# Nanobody side chains at the surface of a RimI-like enzyme

The target is a ribosomal protein S18 acetylase RimI-like enzyme from Bacillales. The nanobody is modelled against a loop and its neighbouring helices.

Target sequence: MEEVRIVNDLTDVDWEELQSLFHAVGWDRPSAEKLKIAFTSSYLVSLAYLDGKLIGCGRVISDGQFYGSIYDVIVHPLYQGNKIGKKVMDNILHKMSDIPFIHLTATHGKEGFYNKLGLRKHKTAMARYLDANKEKEYLE

Starting nanobody: QVQLVESGGGLVQPGGRLRLSCAASGFIESINAMQWYRQSPGTERELVAAIILVNDYTDYGDSVKGRFTISRDNAKTTVYLEMNSLKPEDTATYYCSALTFDDRYWGRGTQVTVSS

The predicted pose of the binder on its target:
Amino acid sequence: MEEVRIVNDLTDVDWEELQSLFHAVGWDRPSAEKLKIAFTSSYLVSLAYLDGKLIGCGRVISDGQFYGSIYDVIVHPLYQGNKIGKKVMDNILHKMSDIPFIHLTATHGKEGFYNKLGLRKHKTAMARYLDANKEKEYLE
Amino acid sequence: QVQLVESGGGLVQPGGRLRLSCAASGFIESINAMQWYRQSPGTERELVAAIILVNDYTDYGDSVKGRFTISRDNAKTTVYLEMNSLKPEDTATYYCSALTFDDRYWGRGTQVTVSS
Repeated sequence: MEEVRIVNDLTDVDWEELQSLFHAVGWDRPSAEKLKIAFTSSYLVSLAYLDGKLIGCGRVISDGQFYGSIYDVIVHPLYQGNKIGKKVMDNILHKMSDIPFIHLTATHGKEGFYNKLGLRKHKTAMARYLDANKEKEYLE
Repeated sequence: QVQLVESGGGLVQPGGRLRLSCAASGFIESINAMQWYRQSPGTERELVAAIILVNDYTDYGDSVKGRFTISRDNAKTTVYLEMNSLKPEDTATYYCSALTFDDRYWGRGTQVTVSS
């Protein structure tokens, strides 16, 4: 049995498969084309494969010097509960070890996961959403 | 964190039916998928059925496909396994499992015995 394999490049990405992974977690809006643009523009990508199937991902926007922002940390729901999210995050945090500030915003219910990885709530974080529903859901 | 309680097991004759229930409590908003597994003594746990909660996509083990149906009650985070056309080979302890992003939780199991 093959174990989970982490890949940090986009050479062999099937963009429709990536879209299906987003769809599986309930994120239906991104097109494969927009995902390709977003991932290709990322400073770092972390892709998790099992038996050739893409089952998880994460990506970072960064200047490579001072700041990094982590986005789209996703594990296919039927492959969750197997520490794949931790594998993806460990890979990201290791490769970003020289960047003095890394942050993300957690969706509801994931705060504990990130806390176990050593991330803590930021006391002065500020955010803006154009989507009024997200503003109401996440901002005070 | 998450607690799971199975119910509905019992003794049934071949060709019979049973409905298993799995009630989740605790931090249930973190659950993204629910599964049924089964295990006979001396064997590994085998996946029986799975459901993704965001879109109700279901999947089944080959040996039960067409005979078993997984479903759920959104309001209670209760998952069901409808078991039809039961065979002696279906005799096992049936376990409910809940998948959160990185952690898996198990119930204590309920016994299903298919015998004359």

All structures and effects come from computational prediction, and none has experimental confirmation. Numbering is sequential along each chain, without an antibody scheme, and residues belong to the nanobody unless marked as the target's.

## CDR3, CDR2 and the target loop

Trial 1, p.Leu99Asn in CDR3, is a predicted improvement on the starting design. Leucine rests against target Leu78 and Gln80. Asparagine keeps the latter contact, and its amide hydrogen-bonds to the backbone of target Pro77 and Gln80, which plausibly explains the gain. Nearby, Asp102 trades hydrogen bonds to target Ile84 and Gly85 for a salt bridge with target Lys83. Asn99 is carried forward.

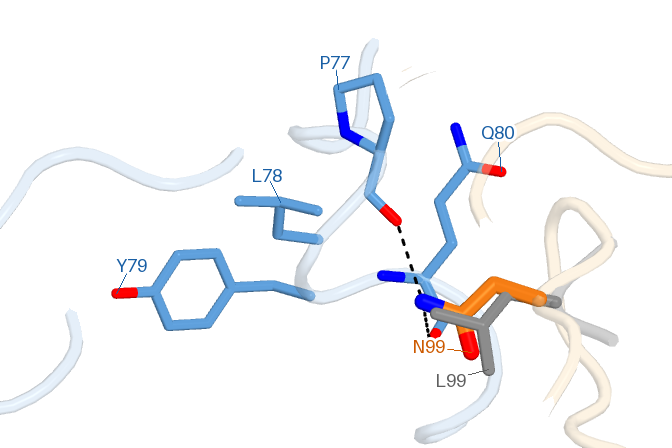
Replacement p.Leu99Asn, with the old side chain gray, the new one orange and target Pro77 to Gln80 blue. These views use one predicted model apiece and draw its polar contacts as dashes; the text counts only contacts that most of the models share.

In trial 2, p.Ile52Gly + p.Val54Tyr + p.Asn99Ala greatly lowers predicted binding. In CDR2, position 52 loses target Pro77 and Leu78, and position 54 loses target Gly26. Ala99 still touches target Gln80 but makes no hydrogen bonds, while Asn32, Ala33 and Ala50 also lose packing. These losses probably add up, though their shares are unresolved.

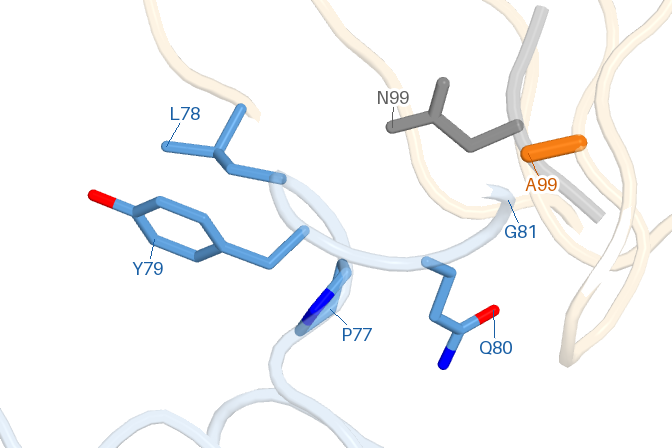
Replacement p.Asn99Ala beside target Pro77 to Gly81.

Trial 3 compares p.Ile52Tyr + p.Thr100Ile + p.Arg104Lys with the best design so far, and the prediction strongly favors the latter. Ile52 originally lies against target Pro77 and Leu78, while Thr100 and Arg104 meet target Gly81. Tyrosine may be too bulky, but the variant cannot be placed reliably, so contacts offer no explanation.

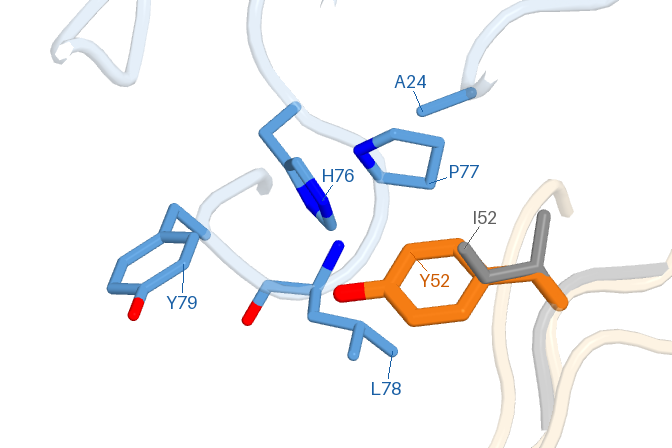
Replacement p.Ile52Tyr, overlaid on the earlier pose, near target Pro77 and Leu78.

## CDR3 and the hydrophobic pocket

On the prediction for trial 4, p.Phe101Ile would make binding weaker. The phenyl ring contacts target Val75, Gly85, Lys110 and Phe113, of which isoleucine reaches only the last. Backbone hydrogen bonds to target Gln80 and Gly81 survive, suggesting that the smaller, branched side chain simply underfills the pocket.

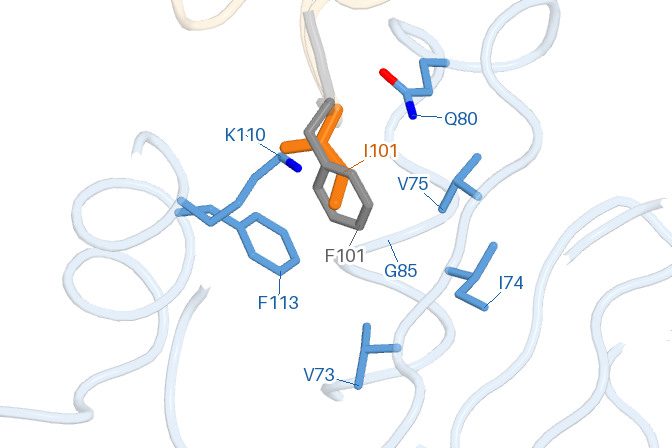
Replacement p.Phe101Ile among target Val75, Gly85, Lys110 and Phe113.

In trial 5, modelled binding after p.Asn32Phe + p.Phe101Gln + p.Asp103Tyr is far worse than that of the best design so far. The replacements remove a CDR1 amide at target Gln80, the pocket's aromatic ring and the charge paired with target Lys83. Any could matter, and no dependable arrangement emerges to distinguish them.

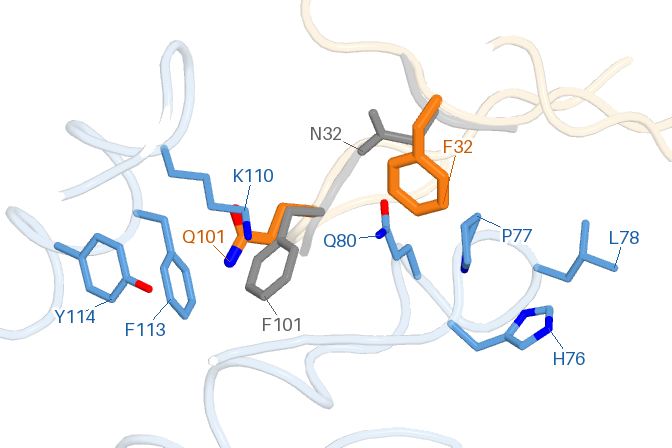
Replacements p.Asn32Phe + p.Phe101Gln, overlaid on the earlier pose, near target Gln80 and Phe113.

The trial 6 variant, p.Thr100Ala + p.Phe101Ile + p.Asp103Gly, is severely impaired in predicted binding, and its placement is uncertain. Ile101 is already unfavorable alone. Alanine could in principle keep the backbone bond to target Gly81, but glycine cannot form the salt bridge to target Lys83 and may loosen CDR3.

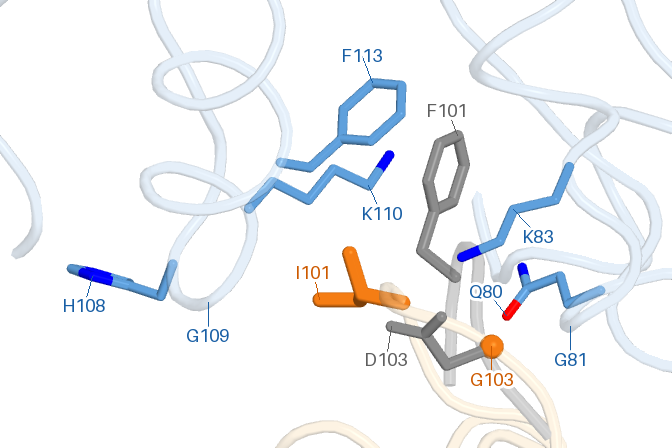
Replacements p.Phe101Ile + p.Asp103Gly, overlaid on the earlier pose, near target Lys83 and Phe113.

Trial 7, p.Phe101Trp + p.Asp102Met + p.Arg104Leu, is a computed improvement on the best design so far. Tryptophan keeps the phenyl ring's packing partners and adds target Val73, Ile74 and Gln80. Met102 lies against target Phe113 and Lys116, and Leu104 preserves the contact with target Gly81. Both salt bridges to target Lys83, from positions 102 and 103, disappear, while Gln35 and Asn99 gain packing on target Leu78. Broader nonpolar contact appears to outweigh the lost charge pairs, although no single replacement can be credited. All three are carried forward.

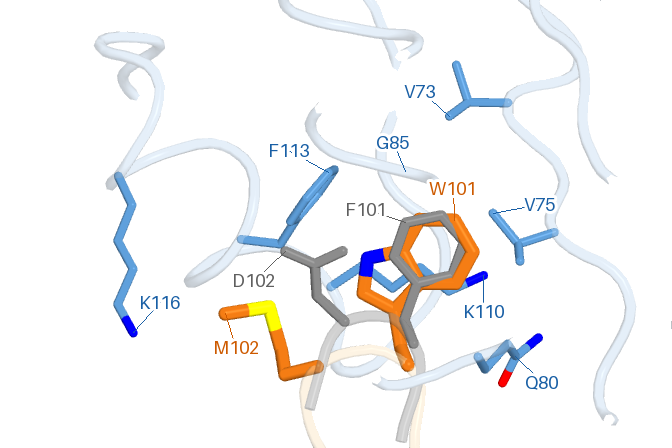
Replacements p.Phe101Trp + p.Asp102Met among target Val73, Val75, Phe113 and Lys116.

## Contacts around target Pro77 to Gly81

In trial 8, p.Ile52Val keeps predicted binding about steady. Both side chains touch target Pro77 and Leu78, so isoleucine's extra carbon seems dispensable. The design retains Ile52.

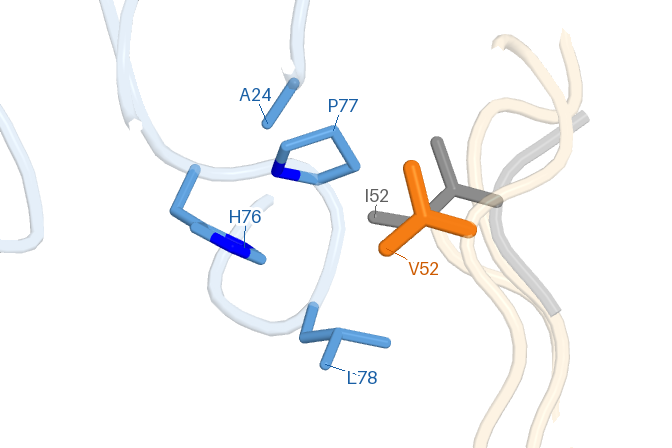
Replacement p.Ile52Val beside target Pro77 and Leu78.

Trial 9 sets p.Asn55Asp + p.Asn99Phe + p.Thr100Asp against the best design so far, which is expected to bind far better. The variant's contacts are uncertain. Asn55 only grazes target His23 and Ala24, and Thr100 bonds through its backbone. Phenylalanine lacks the amide that Asn99 offers target Gln80, but the two added negative charges could also contribute.

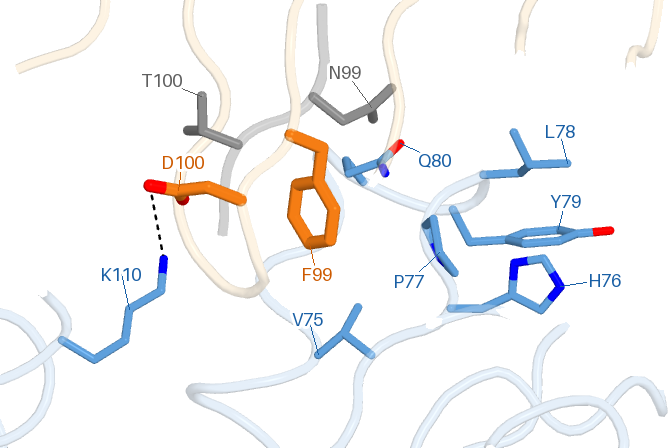
Replacements p.Asn99Phe + p.Thr100Asp near target Pro77, Leu78 and Gln80.

On the prediction for trial 10, p.Asn32Ala + p.Ile52Glu + p.Asp103Asn would make binding much weaker. No trustworthy pose results. Plausible costs include losing the hydrogen bond from Asn32 to target Gln80 and bringing a charge against nonpolar target Pro77 and Leu78. Asp103 has little contact to lose.

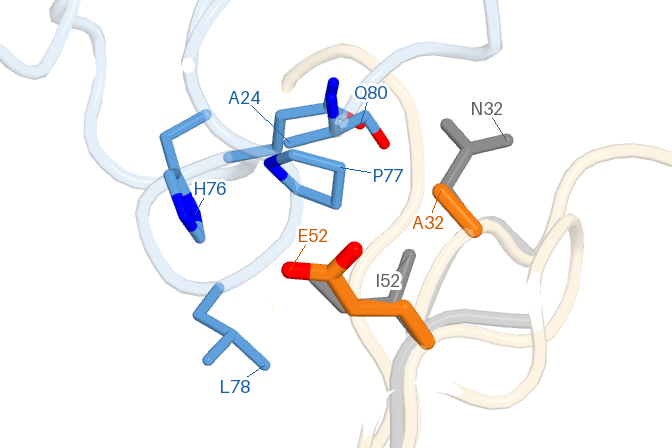
Replacements p.Asn32Ala + p.Ile52Glu, overlaid on the earlier pose, near target Pro77, Leu78 and Gln80.

In trial 11, computed binding after p.Asn99Lys is far worse than that of the best design so far. Lysine hydrogen-bonds to the backbone of target Leu78 instead of Gln80 and no longer touches target Pro77. Leu104 also loses target Gly81. A hydrogen bond alone is apparently insufficient, and the long, charged side chain may fit this spot poorly.

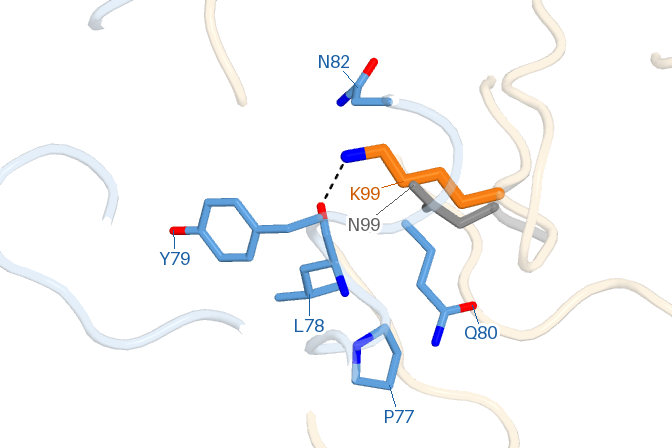
Replacement p.Asn99Lys beside target Pro77 to Gln80.

## The pocket and its adjoining loop

The trial 12 variant, p.Asn99Leu + p.Trp101Ile + p.Met102Asp, is greatly impaired in modelled binding and has no well-defined placement. It restores two starting residues, giving up the amide at target Gln80 and the methionine against target Phe113 and Lys116, and it removes the pocket's ring. The direction agrees with trials 1, 4 and 7.

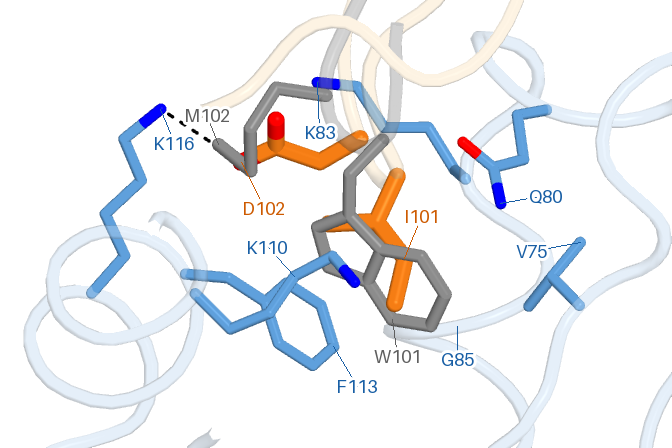
Replacements p.Trp101Ile + p.Met102Asp near target Val75, Phe113 and Lys116.

Trial 13, p.Ala50Val + p.Trp101Asn + p.Asp103Gln, is a large predicted regression from the best design so far. Small, polar asparagine is unlikely to fill the space that tryptophan occupies, and valine may crowd target Leu78. Asp103 merely brushes target Gly81. Without a reliable pose, these explanations remain tentative.

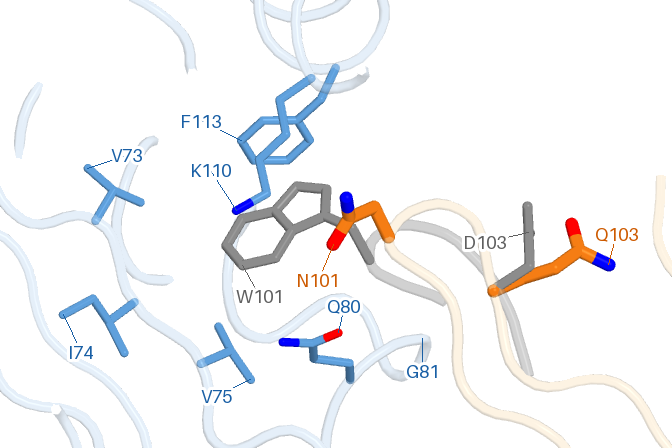
Replacements p.Trp101Asn + p.Asp103Gln, overlaid on the earlier pose, near target Val75, Gly81 and Phe113.

In trial 14, p.Ile51Arg + p.Asn99Leu + p.Asp103Ser sharply lowers expected binding and leaves the pose unresolved. Leucine cannot supply the side-chain hydrogen bond to target Gln80. Ile51 and Asp103 hardly meet the target, although arginine at 51 might disturb the nanobody's own packing.

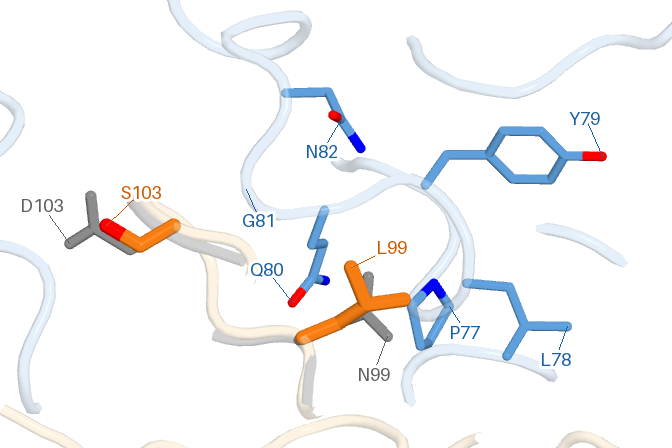
Replacements p.Asn99Leu + p.Asp103Ser, overlaid on the earlier pose, beside target Pro77 to Asn82.

Between the trial 15 variant, p.Asn99Ala, and the best design so far, the better predicted binder is the latter. Alanine still touches target Gln80 but loses the hydrogen bond there, along with packing on target Pro77 and Leu78. This isolated replacement supports a role for the amide.

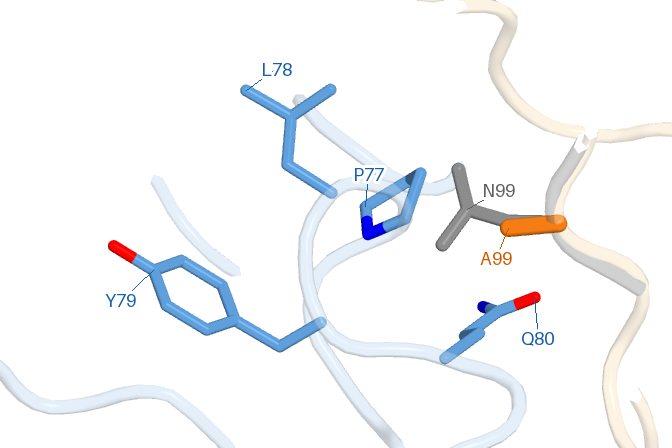
Replacement p.Asn99Ala beside target Pro77 to Gln80.

## The CDR2 edge

On the prediction for trial 16, p.Ile52Leu + p.Asn55Leu + p.Leu104Ile would make binding weaker. Leu52 adds target Ala24 and His76 to its contacts, Leu55 settles against target His23 and Ala24, and Ile104 keeps target Gly81. However, Asn99 loses its packing on target Pro77 and Leu78. Gains at the edge may come at the centre's expense, though the contacts do not settle the cause.

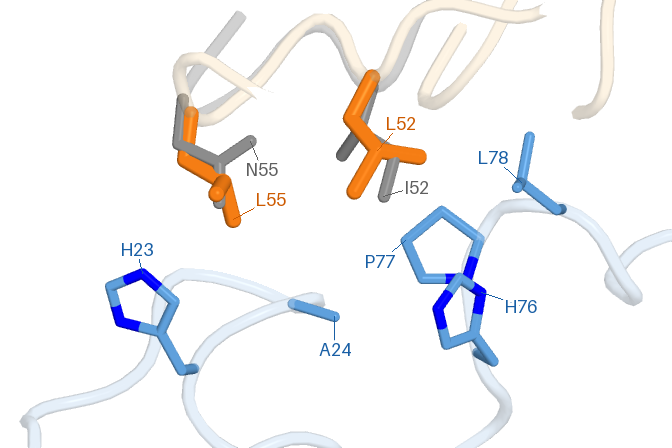
Replacements p.Ile52Leu + p.Asn55Leu near target His23, Ala24 and His76 to Leu78.

## The whole interface

The best design overall comes from trial 7 and carries p.Leu99Asn + p.Phe101Trp + p.Asp102Met + p.Arg104Leu. Its interface is modelled with confidence, and it is predicted to bind far better than the starting nanobody.

Final sequence: QVQLVESGGGLVQPGGRLRLSCAASGFIESINAMQWYRQSPGTERELVAAIILVNDYTDYGDSVKGRFTISRDNAKTTVYLEMNSLKPEDTATYYCSANTWMDLYWGRGTQVTVSS

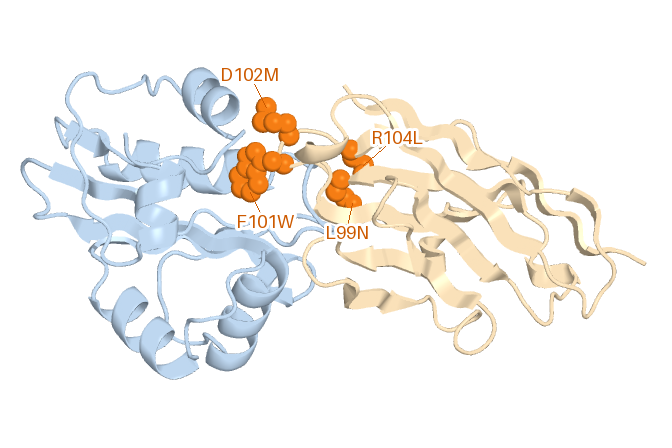
The final complex, with the target pale blue, the nanobody pale orange and side chains that differ from the start as orange spheres.

The predictions favor an interface centred on CDR3. Position 101 prefers a large aromatic side chain between target Val75, Lys110 and Phe113, with tryptophan doing best in the company of Met102 and Leu104. Position 99 prefers asparagine, whose short, neutral amide reaches the backbone of target Gln80. Support comes from backbone bonds between positions 100 and 101 and target Gly81, from Asn32 at target Gln80, and from isoleucine or valine at 52 against target Pro77 and Leu78.

The predictions disfavor leucine, alanine and lysine at 99, and isoleucine at 101. Small polar residues at 101 and glycine, tyrosine or glutamate at 52 also warrant caution, although they appear only in combinations. Extra hydrophobic contact at the CDR2 edge does not guarantee better predicted binding.